# Side-chain swaps in a minibinder against a Sessilibacter FHA domain

The target was an FHA domain-containing protein from Sessilibacter corallicola, and the sequence used may represent a single domain of it.

Target sequence: MTVPSVKENLSQWSLVANDSWIKGQRFQLAKGAQTIGRSTDATLTFPSKHLSRLHAEITVSEDFLFVTDLKSANGTFVNGKLINSAKIKPGDHIRFDQFSFVVEGPQNHA

The starting design was a helical minibinder of 63 residues.

Starting sequence: SEEEERDLDELYDLMEEAGRNGPTGRTLRRIRRLIRKLRITSPAILQIFNNLMAEHRAMIAAQ

Predicted structure:
């Protein structure tokens, strides 16, 4: 009956929605590989009929975040540029269809 | 399956409508039923649903 806890491997990386009807919501990422999509088979399922079933994969470590497009119908964009894969820094913008996120990650020091 | 896809489409339509126009009790009950039927465990969907629930409670409290 109990759903597995999402807290078991949480990281310091989060996606913060910066547009659409979910604007302002923060989605903390687990360490390891996670899939983004509209399918219940995806790890991070977002509510859009226009996302591909398995749209992208986010790989999270303590020091970096990688995003890889999984041959999605509408593409994956980082800072407005269509990508196949990209290494992500805090402050970068990632877009999957209608959902755009600002990435938050480990605190840096100037 | 085709039924799962239709249910997901309905769920996502209801969630978006609720988010854009304000949740109602009837809409939230249908969303919850679909989440259970589809066995959704995604933390993102569940978090968004919880926020819609909180929005609805705030609307009622302001009446």
């Amino acid at each position: 009956m109990t759903v597995p806890s999402v807290k078991e491997n949480l990281s310091q990386w989060s996606l913060v929605a910066n547009d659409s009807w979910i604007k302002g919501q923060r989605f903390q990422l687990a360490k390891g590989a996670q899939t983004i999509g509209r399918s219940t088979d995806a790890t991070l399922t977002f509510p859009s009929k226009h996302l591909s079933r398995l749209h992208a994969e986010i790989t999270v470590s303590e020091d970096f975040l990688f995003v890889t497009d999984l041959k999605s119908a509408n593409g994956t964009f980082v800072n407005g540029k269509l990508i196949n894969s990209a290494k992500i820094k805090p402050g970068d913008h990632i877009r999957f269809d209608q959902f755009s996120f600002v990435v938050e990650g480990p605190q840096n020091h100037a | 399956s085709e039924e799962e896809e239709r249910d997901l489409d309905e769920l996502y339509d209801l969630m978006e409508e609720a988010g854009r126009n304000g949740p109602t009790g009837r809409t939230l009950r249908r969303i919850r039923r679909l989440i259970r039927k589809l066995r959704i465990t995604s933390p993102a969907i569940l978090q968004i649903f919880n926020n819609l629930m909180a929005e609805h409670r705030a609307m009622i409290a302001a009446q």

The site on the target comprised a strand segment (Gln25 to Phe27) and surrounding loops, including Trp21, Ile22, the stretch from Arg38 to Lys49, and Arg53. The binder met it with helix 1, helix 3 and the loop leading into helix 3. All structures and outcomes reported here were computed, not measured. Each mutant was built from, and compared with, the best design so far.

## The central patch and the Lys49 edge

The first mutant carried Ile45→Trp in helix 3, where the isoleucine lay against target Thr45, Phe46 and Pro47. With this swap, the binder was predicted to grip the target far worse. The tryptophan still reached Thr45 and Pro47 but not Phe46, and binder Arg20 lost target Trp21. The large indole probably did not fit the space and shifted the binder.

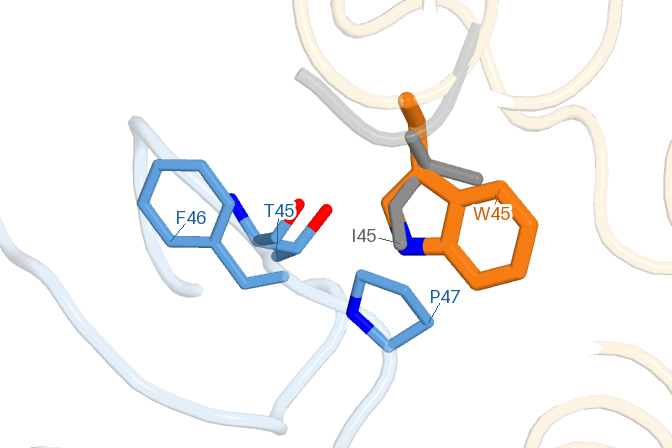
Binder Ile45→Trp beside target Thr45, Phe46 and Pro47, with the old side chain in gray, the new one in orange and target residues in blue. The close-ups each come from a single predicted structure, whose polar contacts are dashed; some don't hold up in repeat predictions, and the text doesn't count them.

Asp9→Leu replaced a helix 1 residue that rested against target Lys49. In silico, the swap left affinity essentially unaltered. Leucine kept that contact, suggesting that a negative charge was not required here.

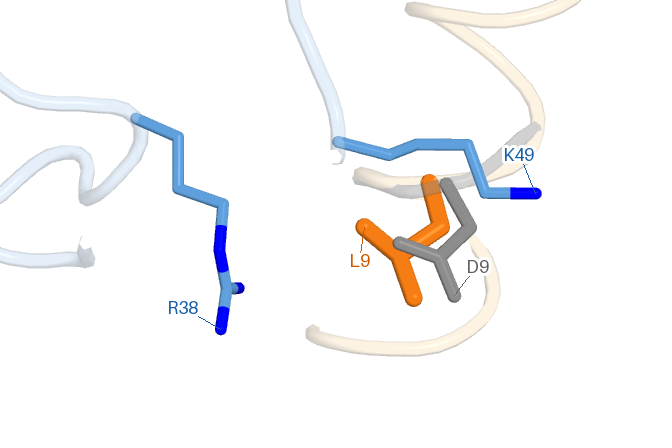
Binder Asp9→Leu with target Arg38 and Lys49.

Ile48→Thr altered a helix 3 residue nestled among target Trp21, Ile22, Phe27 and Pro47. Predicted affinity fell far below that of the best design so far. No reliable binding pose emerged. Threonine is smaller and more polar, and it presumably could not fill this hydrophobic patch.

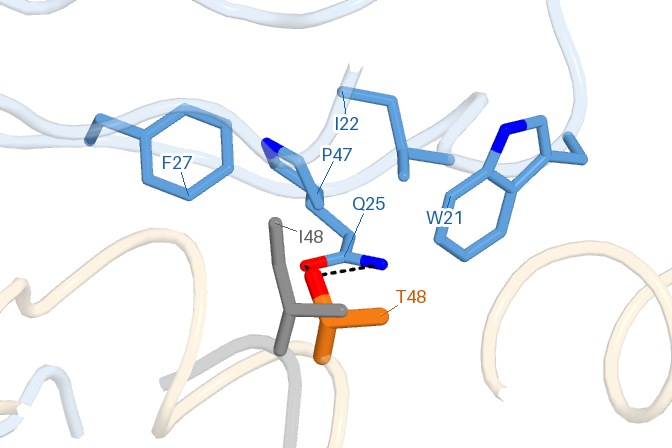
Binder Ile48→Thr with target Trp21, Ile22, Gln25, Phe27 and Pro47.

The next mutant combined Asp9→Glu, Ile40→Arg and Ile45→Val. Asp9 had touched target Lys49, the loop residue Ile40 had grazed target Thr40, and Ile45 had covered target Thr45 to Pro47. The combination was likely a major setback. The binder could not be placed with confidence. Reduced packing at position 45 or the new charge at position 40 may have contributed, but neither was tested alone.

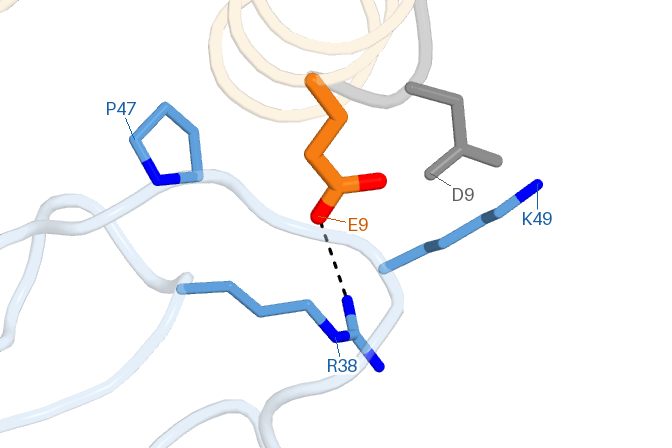
Binder Asp9→Glu with target Arg38, Pro47 and Lys49.

Asp9→Asn, Asp13→Phe and Leu38→Val were made together. Both aspartates contacted target Lys49, Asp13 through a salt bridge, while Leu38 in helix 2 only brushed target Thr40. With these swaps, the modelled grip on the target was about the same. Asn9 and Val38 made marginal contacts and Phe13 made no lasting one, so the salt bridge to Lys49 appeared dispensable.

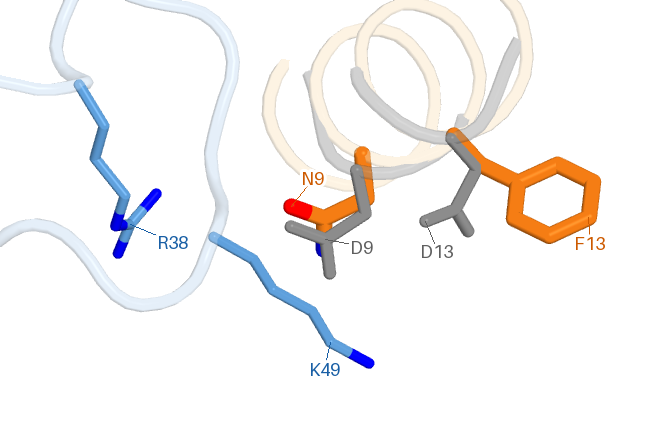
Binder Asp9→Asn and Asp13→Phe with target Arg38 and Lys49.

## The loop and the start of helix 3

Pro43→Glu changed the first residue of helix 3, which leaned on target Leu44. In silico, affinity hardly moved. The glutamate found no stable partner, and binder Leu8 lost target Thr40. The proline's contact seemed to contribute little.

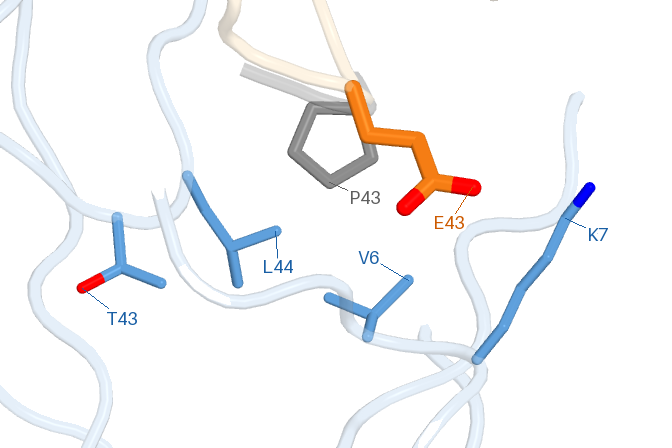
Binder Pro43→Glu with target Val6, Lys7, Thr43 and Leu44.

Another mutant joined Glu16→Met, Ile45→Lys and Gln47→Ser. Glu16 had lain against target Trp21 and Ile45 against target Thr45 to Pro47, while Gln47 had touched target Phe27 and hydrogen-bonded to the backbone of Arg26. Computed affinity was greatly diminished. The model gave no dependable pose. Burying a lysine on a largely nonpolar surface would be costly, and serine is probably too short to replace the glutamine's bond, but the effects could not be separated.

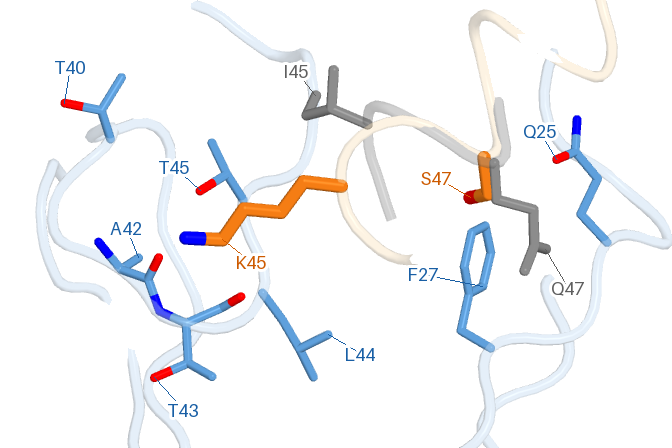
Binder Ile45→Lys and Gln47→Ser, laid onto the earlier design's pose, with target residues including Gln25, Phe27, Leu44 and Thr45.

Ser42→Tyr replaced a loop serine that sat against target Thr45 and hydrogen-bonded to its backbone. The swap was likely a setback. Tyrosine instead bonded to the backbone of target Thr40, and binder Glu5 lost its salt bridge with target Arg53. The ring was probably too long to preserve the close approach to Thr45.

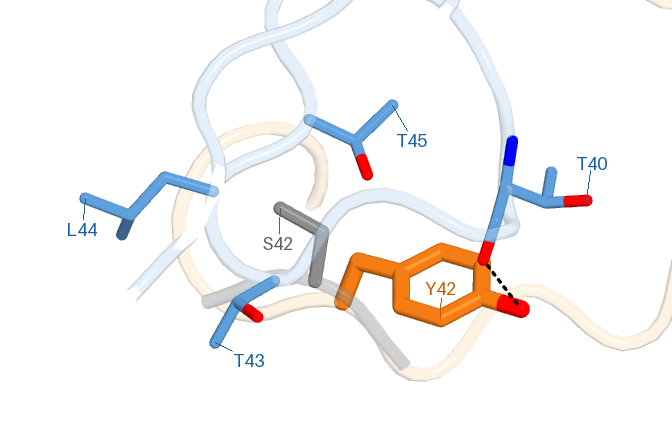
Binder Ser42→Tyr with target Thr40, Thr43, Leu44 and Thr45.

## The surface from target Arg38 to Phe46

Leu8→Glu and Tyr12→Thr in helix 1 were combined with Glu55→Lys in helix 3. Leu8 had touched target Thr40. Tyr12 had lain along target Arg38, Pro47 and Ser48, bonding to the Arg38 backbone, and Glu55 had no steady contact. With these swaps, the binder was predicted to grip the target better, and all three were carried forward. Glu8 hydrogen-bonded to the side chain and backbone of target Thr40 and formed a salt bridge with Arg53, while binder Glu5 gave up its bridges to Arg38 and Arg53. Thr12 met target Pro47, Ser48 and Lys49, and Lys55 stayed clear. Binder Met15, Ile40 and Ser42 also gained contacts, with target Pro47, Thr40 and the Thr43 backbone respectively. A carboxylate plausibly suited this polar loop, although this mutant alone could not assign the credit.

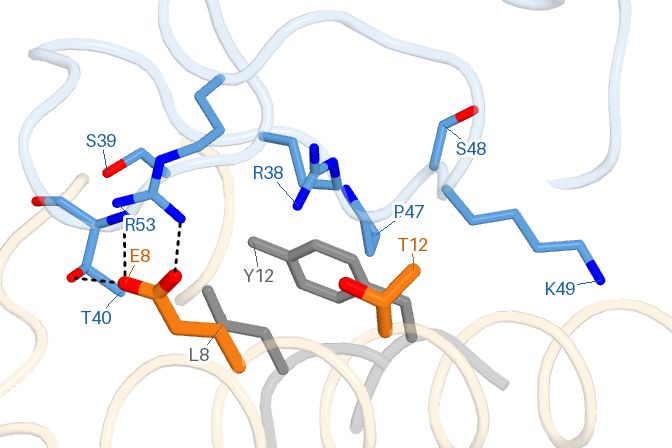
Binder Tyr12→Thr and Leu8→Glu with target residues including Arg38, Thr40, Pro47 and Arg53.

Gly19→Val, Ile35→Trp and Ile40→Gln came next. Gly19 in helix 1 had skimmed target Trp21, Ile35 in helix 2 had no regular target contact, and Ile40 rested on target Thr40. In silico, the set lowered affinity sharply. Val19 met Trp21, Gln40 stayed on Thr40 and Trp35 did not engage the target. However, binder Ser42 lost its bond to target Thr43, and binder Pro43 and Ala44 lost target Leu44. Added bulk may have displaced the start of helix 3, though no single swap could be blamed.

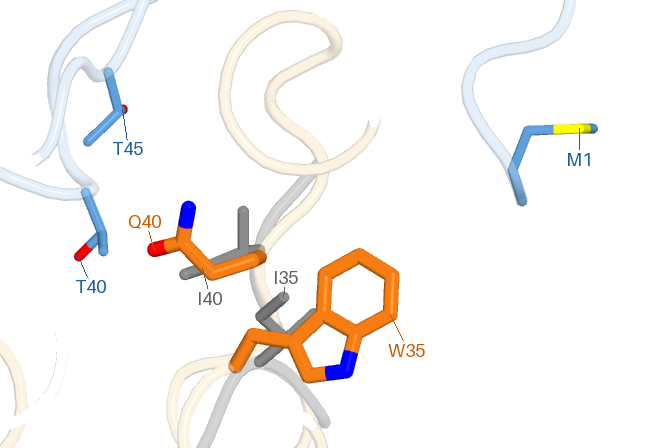
Binder Ile40→Gln and Ile35→Trp with target Met1, Thr40 and Thr45.

Ala44→Thr enlarged a helix 3 residue that faced target Phe27, Leu44 and Phe46. Predicted affinity improved over the best design so far, and the swap was kept. Threonine preserved these contacts and added a hydrogen bond to the backbone of target Thr45. It was apparently small enough to fit while offering a hydroxyl to the exposed main chain.

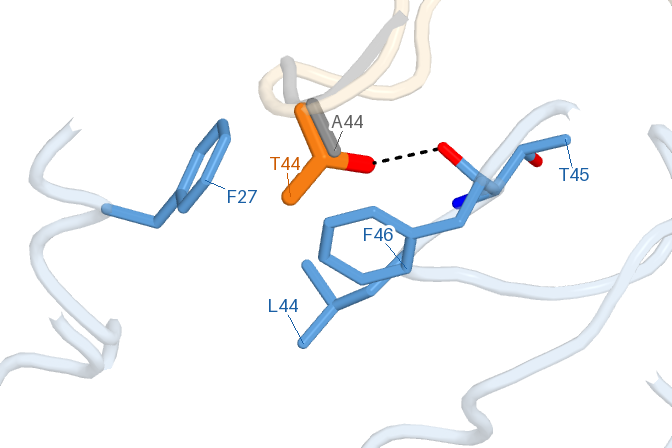
Binder Ala44→Thr with target Phe27, Leu44, Thr45 and Phe46.

Glu8→Leu restored the starting residue in place of the glutamate that engaged target Thr40 and Arg53. The reversal was likely a step backward. Leucine made only glancing contact with target Arg38 and Thr40. Binder Glu5 regained its salt bridges to Arg38 and Arg53, while binder Asp9 lost one to Arg38. This single swap indicated that Glu8 itself mattered, probably through polar bonds that Glu5 could not replace.

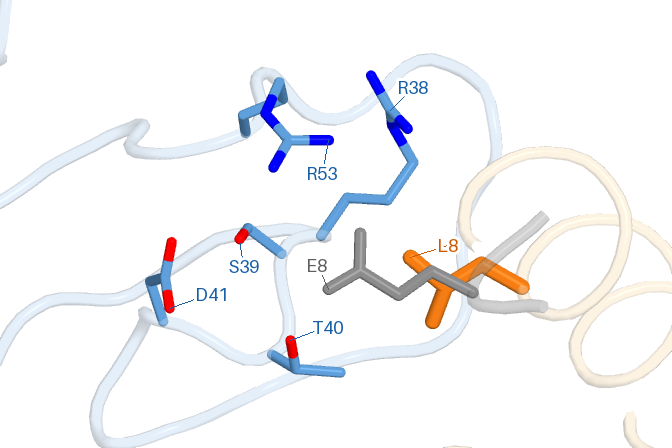
Binder Glu8→Leu with target Arg38, Ser39, Thr40, Asp41 and Arg53.

Leu38→His altered the helix 2 residue that lightly touched target Thr40. With histidine, the binder was expected to hold the target about as well. The new side chain made no persistent contact, consistent with a peripheral position.

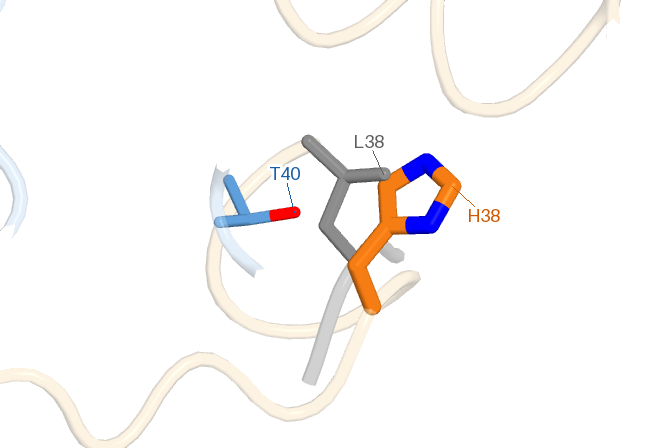
Binder Leu38→His with target Thr40.

## The Phe27 patch and its flanks

Thr44→Tyr replaced the threonine that sat among target Phe27, Leu44 and Phe46 and bonded to the Thr45 backbone. In silico, affinity dropped steeply. Tyrosine kept the hydrophobic neighbours but bonded to the backbone of target Gln28 instead. Binder Ser42 lost its bond to target Thr43, and binder Ile45 lost its main-chain bond to target Thr45. The ring probably wedged the two backbones apart.

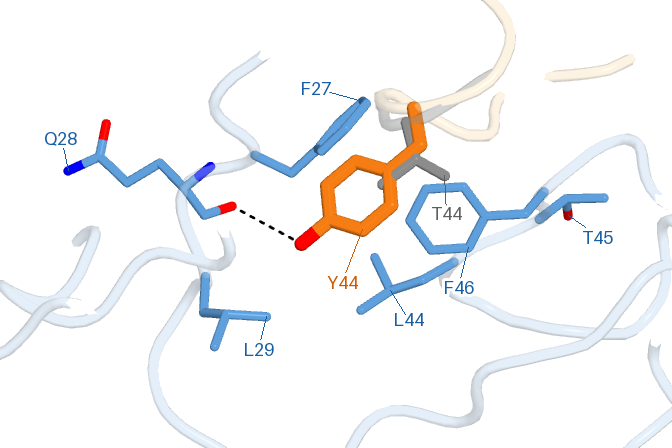
Binder Thr44→Tyr with target Phe27, Gln28, Leu29, Leu44, Thr45 and Phe46.

Asp13→Val removed the helix 1 carboxylate that paired with target Lys49. Modelled affinity was retained. Valine made no steady contact, and binder Ile45 gained one with target Phe46. As with phenylalanine at this position, losing the salt bridge cost little, perhaps because it was exposed to solvent.

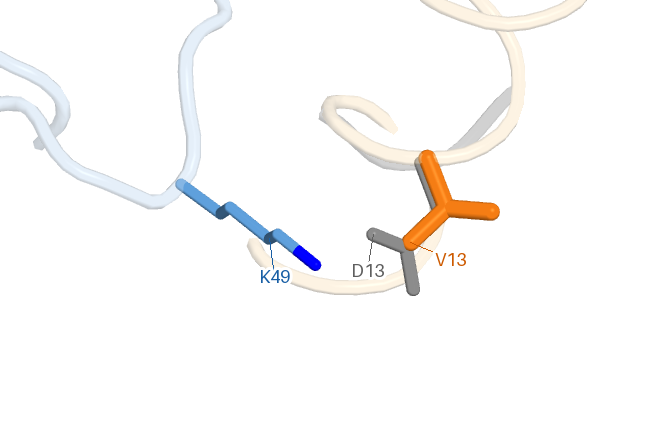
Binder Asp13→Val with target Lys49.

Ile40→Thr changed the binder loop residue that rested on target Thr40. The swap was likely an improvement, and it was adopted. Threonine kept that contact, and the other changes arose in helix 1. Binder Glu8 gained a hydrogen bond to target Ser39 but moved near the like-charged Asp41. Binder Thr12 exchanged target Lys49 for Arg38, and binder Glu16 left target Trp21 and Pro47. A smaller side chain may have let the binder settle differently, but the contacts did not clearly explain the gain.

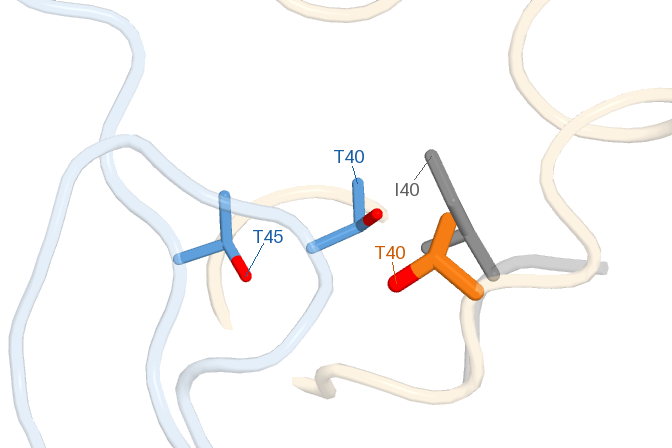
Binder Ile40→Thr with target Thr40 and Thr45.

## What the target wants from a binder

The best design overall carried Leu8→Glu, Tyr12→Thr, Ile40→Thr, Ala44→Thr and Glu55→Lys. It was predicted to bind far better than the starting design, and its interface was modelled with confidence.

Final sequence: SEEEERDEDELTDLMEEAGRNGPTGRTLRRIRRLIRKLRTTSPTILQIFNNLMAKHRAMIAAQ

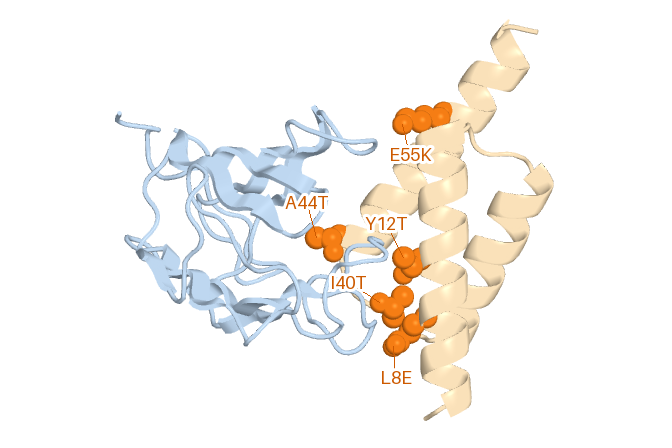
The final complex, with the target in pale blue, the binder in pale orange and side chains that differ from the start as orange spheres.

The predictions favored a hydrophobic center on helix 3, with binder Ile48 against target Trp21, Ile22, Phe27 and Pro47, and binder Ile45 against target Thr45. Beside it, they favored small hydroxyl-bearing side chains: Ser42 and Thr44 to bond with the target backbone at Thr43 and Thr45, and threonine at binder position 40. On helix 1, they favored glutamate at position 8, within reach of target Ser39, Thr40 and Arg53. Binder Gln47 and Asn51 hydrogen-bonded to the target strand, but their individual worth, like that of Thr12 and Lys55, was not isolated.

Binder positions 9, 13, 38 and 43 tolerated change, and pairing a charge with target Lys49 brought no evident benefit. The predictions argued against large aromatic side chains at binder positions 42, 44 and 45, a small polar residue at position 48, and leucine in place of Glu8.